A minibinder for the ascorbate-specific PTS EIIA component

A loop histidine, flanked by hydrophobic and acidic residues, marks this site on the ascorbate-specific PTS system EIIA component of Shigella boydii serotype 4. All structures and binding effects here are computational predictions, not measurements.

Target: MKLRDSLAENKSIRLQAEAETWQDAVKIGVDLLVAADVVEPRYYQAILDAVEQHGPYFVLAPGLAMPHGRPEEGVKKTGFALVTLKKPLEFNHEDNDPVDILITMAAVDANTHQEVGIMQIVNLFEDEENFDRLRACRTEQEVLDLIDRTNAAA

Starting binder: MSEEDKKEIYKKAERIVKENKEEFKGYNEEIVVKFLFFMFKQQAKYFIRKKGIKELSKEEIEEIKDKAYKIILDYVRANN

Modelled complex:
């Protein structure tokens, strides 16, 4: 499944969102996936529980988080949500705070997580200007066009 | 850049591997290395910017990338 197609088909893009806490920000993305029947509502609490156990493990880079749980924690199908925040939030990560881009990922198995999930995130942000380009997006079509241009350049 | 700054940068590579090794156990080695190196590159650039280090030679940049990549690769291979 392509990141671009998942976002378009599931209508799982929310730009310039407002949230007061990192938990609220994560919930925005998970709720988009619940609405698209990608995950069960319990997926949200599974992510929060994982942070309690392991710290903010999904904060990948300055400004970027990839909230995710395990396949058995309520994943119904593979899919993505994208949330950008109007105001960056602290996730209590020593190196990468604050966060204003969240790409919530649900993968049906470990192979899908690595080949479909991880690799598409890496490919999107290998061009580091894409962080700021994504922050500047104000419509779903701008996000999809950015992903399409990045994939065509690859 | 100072030797202390370089040590701090290489510590980021080590921490990234340590913090992620359990989650990606059994994953494809090439994908994991690429992902962890992506994380390293973003953290290192942020650190350099935050320290106000304005100019690195191409040779310094390549040295840092090569050593960090080796740290990550060696660790991933030792734990696969």
């Amino acid at each position: 499944m392509k990141l671009r197609d998942s976002l378009a088909e599931n209508k799982s893009i929310r730009l310039q969102a407002e949230a007061e806490t990192w938990q609220d920000a994560v919930k925005i993305g998970v709720d988009l996936l619940v609405a698209a029947d990608v995950v069960e509502p319990r997926y949200y609490q599974a992510i929060l529980d994982a942070v309690e156990q392991h710290g903010p493990y999904f904060v990948l880079a300055p400004g970027l988080a990839m909230p995710h749980g395990r396949p058995e924690e309520g994943v119904k199908k593979t899919g993505f949500a994208l949330v950008t925040l109007k105001k960056p939030l602290e996730f209590n990560h020593e190196d990468n705070d604050p966060v204003d881009i969240l790409i919530t990922m649900a993968a049906v198995d470990a192979n899908t997580h690595q080949e479909v999930g991880i690799m598409q995130i890496v490919n999107l942000f290998e061009d580091e200007e894409n962080f700021d380009r994504l922050r500047a997006c104000r419509t779903e079509q701008e996000v999809l066009d950015l992903i399409d241009r990045t994939n065509a350049a690859a | 850049m100072s030797e202390e700054d370089k040590k701090e940068i290489y510590k980021k590579a080590e921490r990234i591997v340590k913090e992620n090794k359990e989650e990606f156990k059994g994953y494809n080695e090439e994908i994991v290395v690429k992902f962890l190196f992506f994380m390293f590159k973003q953290q290192a650039k942020y650190f350099i910017r935050k320290k106000g280090i304005k100019e690195l030679s191409k040779e310094e940049i390549e040295e840092i990338k090569d050593k960090a990549y080796k740290i990550i690769l060696d660790y991933v291979r030792a734990n696969n």

The 80-residue binder meets the target with two helices and the loop between them. Each mutant is compared with the parent sequence, the best design so far, and its substitutions are kept only where stated.

The binder's second helix lays K34 against target M119, M39 against L60, Q43 against D95 and Y46 against P62. Is K34→F/M39→F/Q43→N/Y46→L a stronger or weaker binder than the parent sequence?

Prediction: Far weaker. Binder F34 and F39 reach more hydrophobic surface, and N43 hydrogen-bonds to target N96 and the L60 backbone, but I31 loses target M119 and Q42 loses F131. Added bulk may unsettle the helix, though no substitution can be blamed alone.

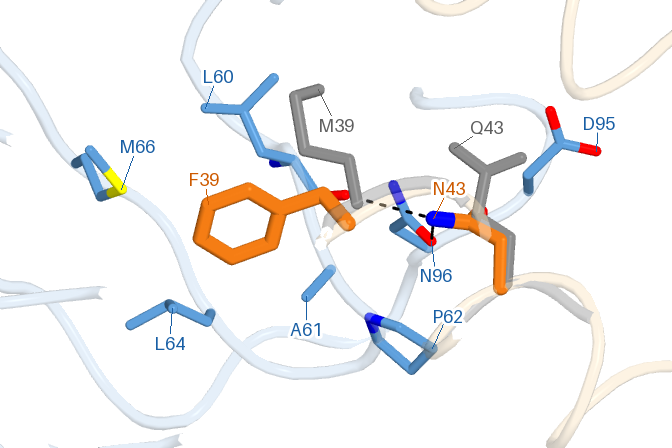
M39→F/Q43→N near target L60, M66 and N96, with old side chains gray, new ones orange and target residues blue. Here and below, any dashes link polar atoms that lie close in one sampled model; the text counts only contacts that most of the models share.

Binder Y46 rests on target P62. Does Y46→W make the binder stick better?

Prediction: No, binding stays roughly where it was. Tryptophan covers the same proline, and its larger ring apparently finds nothing more to hold.

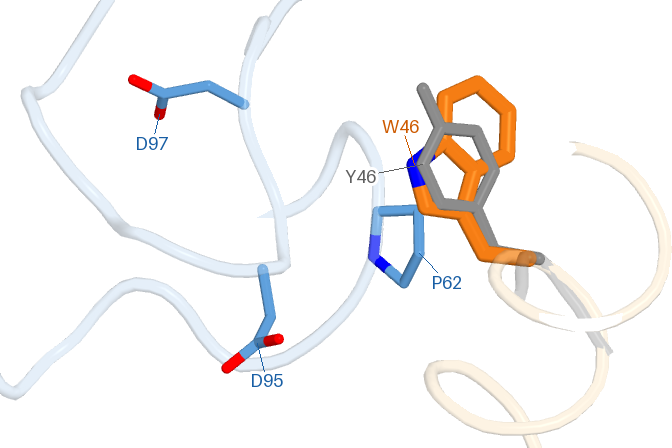
Y46→W beside target P62, D95 and D97.

Binder F38, in the second helix, sits against target V122 and F125. Would F38→M hold the target more firmly?

Prediction: No, less firmly. Methionine only grazes target I121, V122 and F125. A flexible chain probably fills this hydrophobic patch less well than a broad, rigid ring.

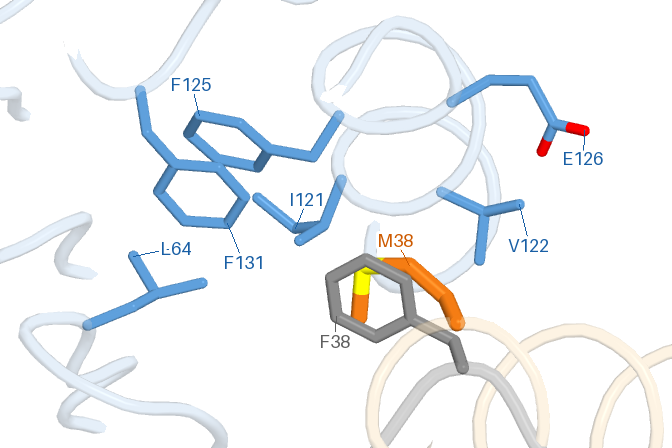
F38→M among target I121, V122 and F125.

Binder N20, in the first helix, brushes target Y57. Is N20→H enhancing, neutral or detrimental for affinity?

Prediction: Slightly enhancing, and H20 joins the parent sequence. Histidine likewise only skims Y57, while binder Q43 gains a hydrogen bond to target N96. The local contacts do not explain the gain.

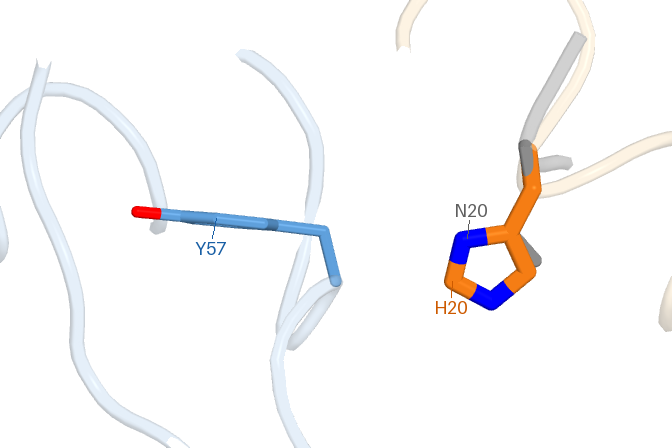
N20→H next to target Y57.

Binder loop residue Y27 lies across target A110, H113, Q114 and I118, hydrogen-bonding to H113. Binder K34 grazes target M119, K41 has no steady partner, and Y46 meets target P62. Does Y27→S/K34→W/K41→H/Y46→W bind less well than the parent sequence?

Prediction: Yes, far less well. Binder S27, W34 and H41 hydrogen-bond to target Q114, E126 and E128 respectively, but the tyrosine's packing disappears, as does binder N28's backbone bond to Q114. A loosened loop or bulk at position 34 could be responsible.

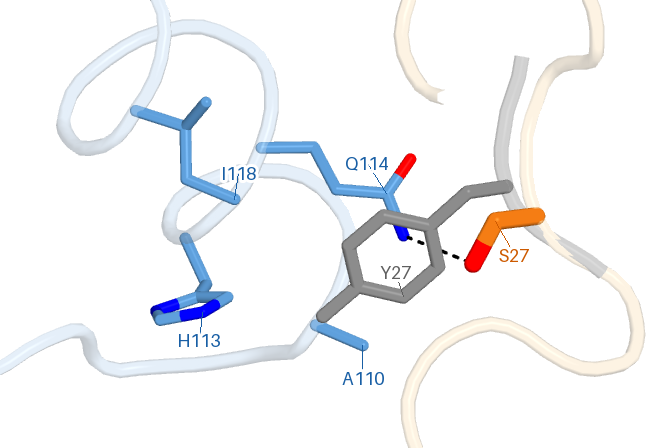
Y27→S beside target A110, H113, Q114 and I118.

Binder K12, in the first helix, forms a salt bridge with target D95. Would K12→Y hurt the binder's grip?

Prediction: No, binding should hold steady. Tyrosine leans on D95 instead, and binder R49 gains a salt bridge to target E128, perhaps offsetting the lost charge pair.

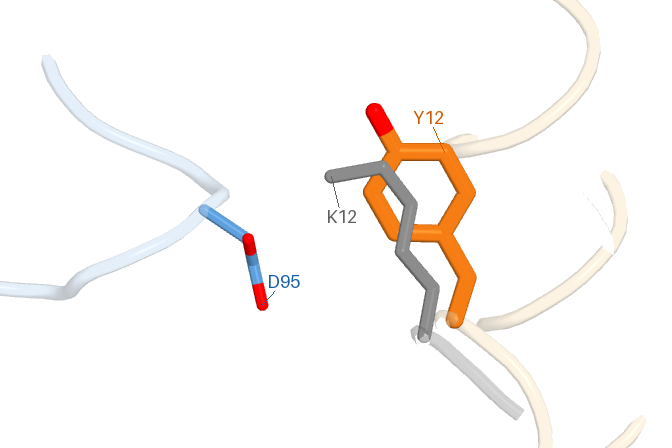
K12→Y next to target D95.

Binder E23, also in the first helix, hydrogen-bonds to the target's loop histidine H68. Is E23→L a stronger or weaker binder?

Prediction: Neither, about on par. Leucine settles against target H54 and Y57, and binder H20 bonds to the Y57 backbone. These contacts seem a fair exchange for the bond to H68.

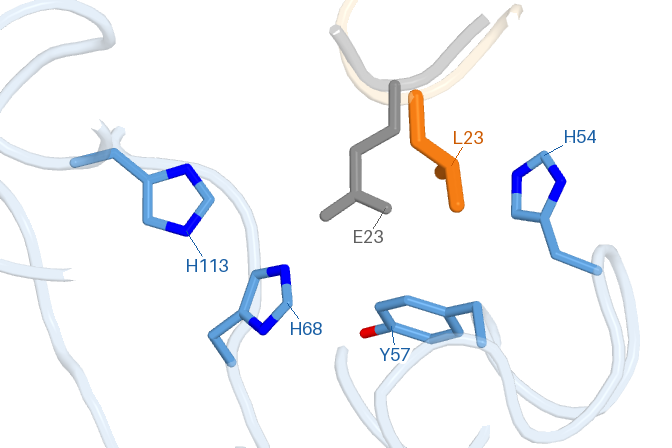
E23→L among target H54, Y57 and H68.

Binder Y27 offers the target helix both a ring and a hydrogen bond to H113. Does Y27→F improve binding?

Prediction: No, it stays about the same. Phenylalanine keeps contact with target H113 and Q114 without the hydrogen bond, suggesting that the hydroxyl is dispensable.

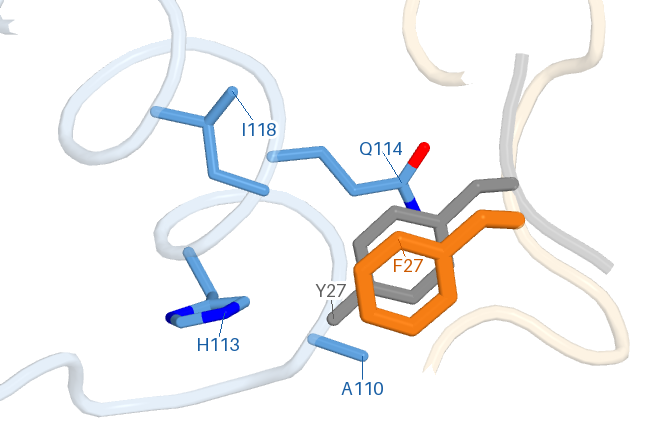
Y27→F near target H113 and Q114.

The same binder tyrosine spans target A110, H113, Q114 and I118. Would Y27→L hold on more firmly?

Prediction: No, less firmly. Leucine reaches only Q114, and binder E23 loses its bond to target H68. Set beside phenylalanine, this suggests that a ring against H113 helps when the neighboring binder residues are unchanged.

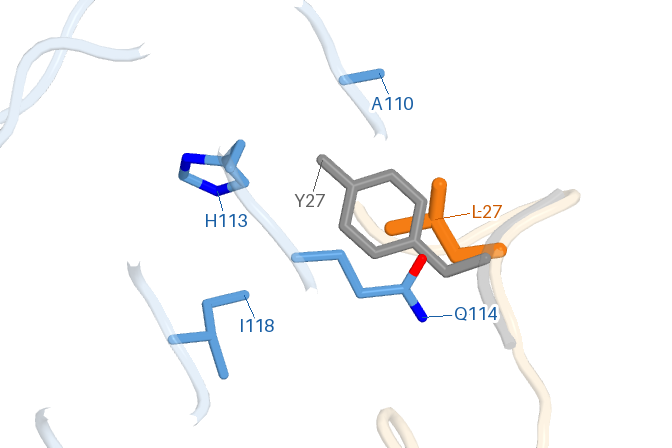
Y27→L with target A110, H113, Q114 and I118.

Near binder Y27 and its contacts around target H113, I31 touches target Q114 and M119. Further along, binder F35 meets target L60, I118 and V122, and Q42 meets A61 and F131. Is Y27→N/I31→S/F35→I/Q42→R enhancing, neutral or detrimental?

Prediction: Neutral. Binder N27 and S31 hydrogen-bond to target Q114 and E115 respectively, I35 keeps hold of I118, and R42 forms a salt bridge with E128. Together, the new polar contacts may make up for the lost rings.

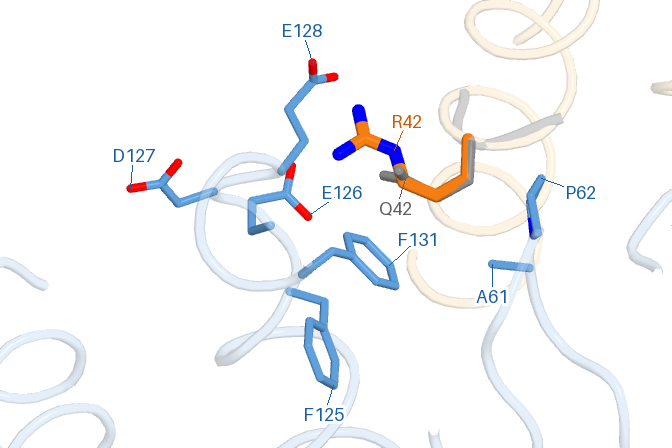
Q42→R near target A61, E128 and F131.

Binder K12 pairs with target D95, while binder I31, F35 and F38 cover a hydrophobic stretch including target L60, M119, V122 and F125. Does K12→H/I31→W/F35→S/F38→I bind less well?

Prediction: Yes, less well. The binder shifts position, both its salt bridges to D95 vanish, and its S35 scarcely reaches target I118 and V122. Binder W31 and I38 still find hydrophobic partners, but probably cannot replace the central phenylalanines. The individual effects are not separable.

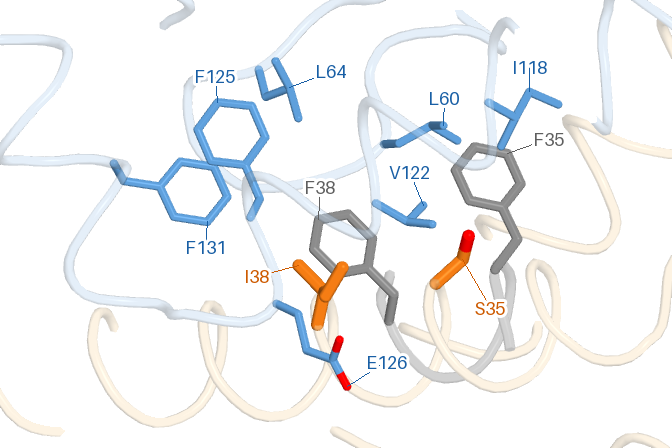
F35→S/F38→I among target L60, I118, V122 and F125.

Binder Y46 lies on target P62, close to an acidic loop. Would Y46→R weaken the grip?

Prediction: No, it would improve it slightly, and R46 enters the parent sequence. Arginine keeps P62 and hydrogen-bonds to the backbone of target D95, N96 and D97. Its long stem and positive tip plausibly suit a proline beside exposed carbonyls.

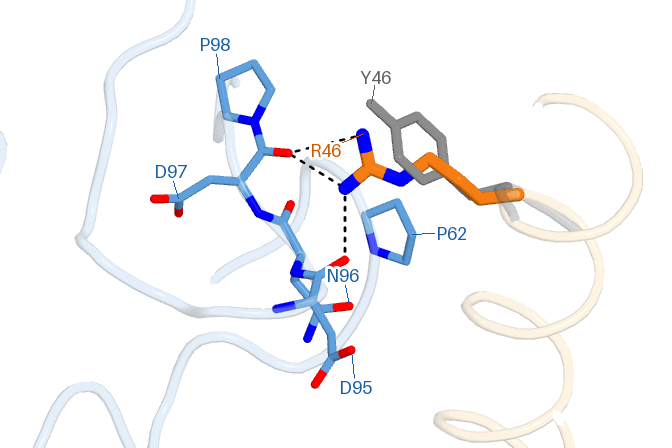
Y46→R beside target P62, D95, N96 and D97.

Binder F24 contacts target I118, and Q42 contacts target A61 and F131, while binder I48 and K50 have no lasting partners. Is F24→L/Q42→H/I48→M/K50→E stronger or weaker?

Prediction: Stronger, and all four substitutions pass into the parent sequence. Binder H42 keeps the glutamine's partners, adds target E128 and hydrogen-bonds to the F125 backbone, while binder R49 pairs with E128. Binder L24 hardly reaches I118, and M48 and E50 remain without steady contact. Position 42 is a plausible contributor, but its effect is not isolated.

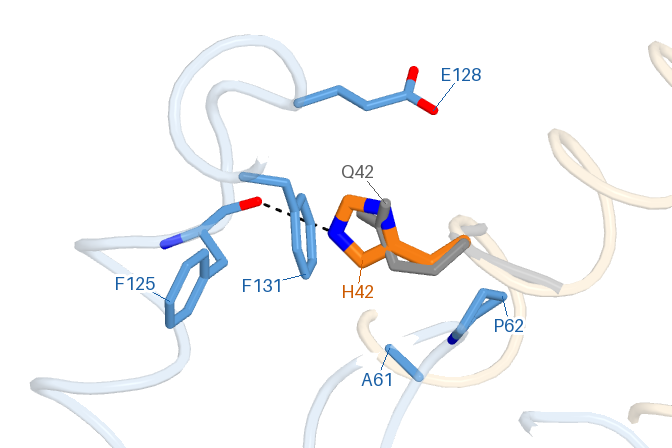
Q42→H among target A61, F125, E128 and F131.

Binder R46 now touches target P62 and bonds to the D97 backbone. Does the reversion R46→Y make the binder stick better?

Prediction: No, binding is roughly unchanged. Tyrosine retains only P62, so arginine's earlier advantage appears small or dependent on its surroundings.

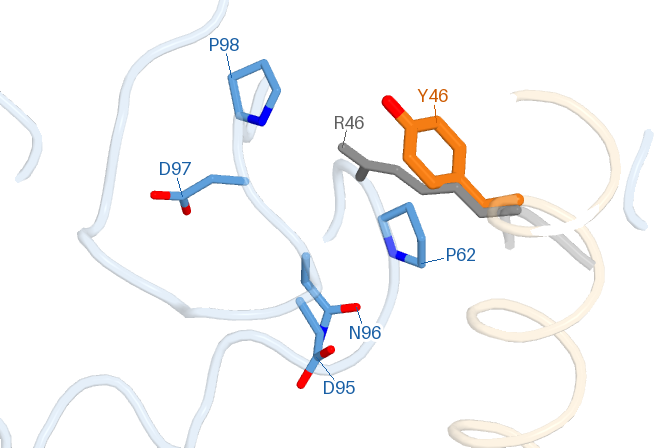
R46→Y near target P62 and D97.

Binder H42 nestles against target A61, E128 and F131 and bonds to the F125 backbone. Would H42→K hold the target more firmly?

Prediction: No, about as firmly as before. Lysine bonds to the backbone of target F125 and E126 and forms a salt bridge with E128, but binder K45 and R49 lose theirs. The positive side chains may be competing for one carboxylate.

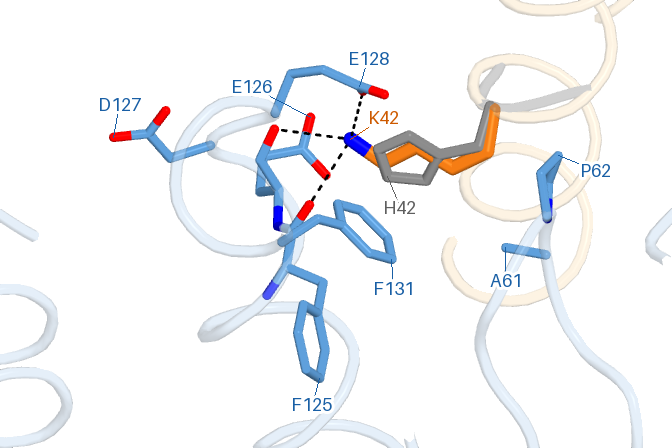
H42→K beside target F125, E126, E128 and F131.

The best design carries N20→H/F24→L/Q42→H/Y46→R/I48→M/K50→E. It is predicted to bind far better than the start, with a confidently modelled interface.

Final binder: MSEEDKKEIYKKAERIVKEHKEELKGYNEEIVVKFLFFMFKHQAKRFMREKGIKELSKEEIEEIKDKAYKIILDYVRANN

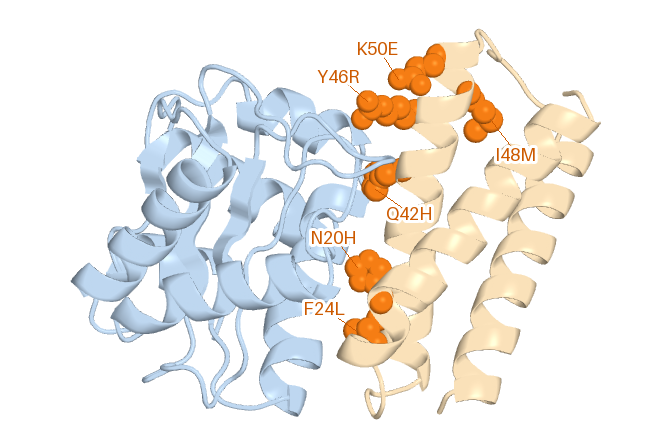
The final complex, with the target pale blue, the binder pale orange and side chains that differ from the start as orange spheres.

What does this target want from a binder? The predictions favor a hydrophobic helix face, with binder I31, F35, F38 and M39 covering target L60, L64, I118, M119, V122 and F125. The case for an aromatic ring is clearest at binder position 38. Position 27 also favors tyrosine or phenylalanine against target H113 and Q114, although asparagine is tolerated alongside other changes.

Around that core, the favored design is polar. Binder position 42 takes histidine or lysine, reaching the target F125 backbone, and position 46 takes arginine or an aromatic ring over target P62. Positive binder residues face the acidic edges, K12 and R15 at target D95, and K41, K45 and R49 at target E126 and E128. Histidine is slightly preferred at binder position 20, while positions 12 and 23 allow some freedom.

The predictions argue against methionine at binder position 38, leucine at 27, and shrinking both central phenylalanines together. Bulky rings at 34 deserve caution, though they appear only in combination with other substitutions. Extra contacts alone do not ensure better predicted binding, particularly when they displace existing ones.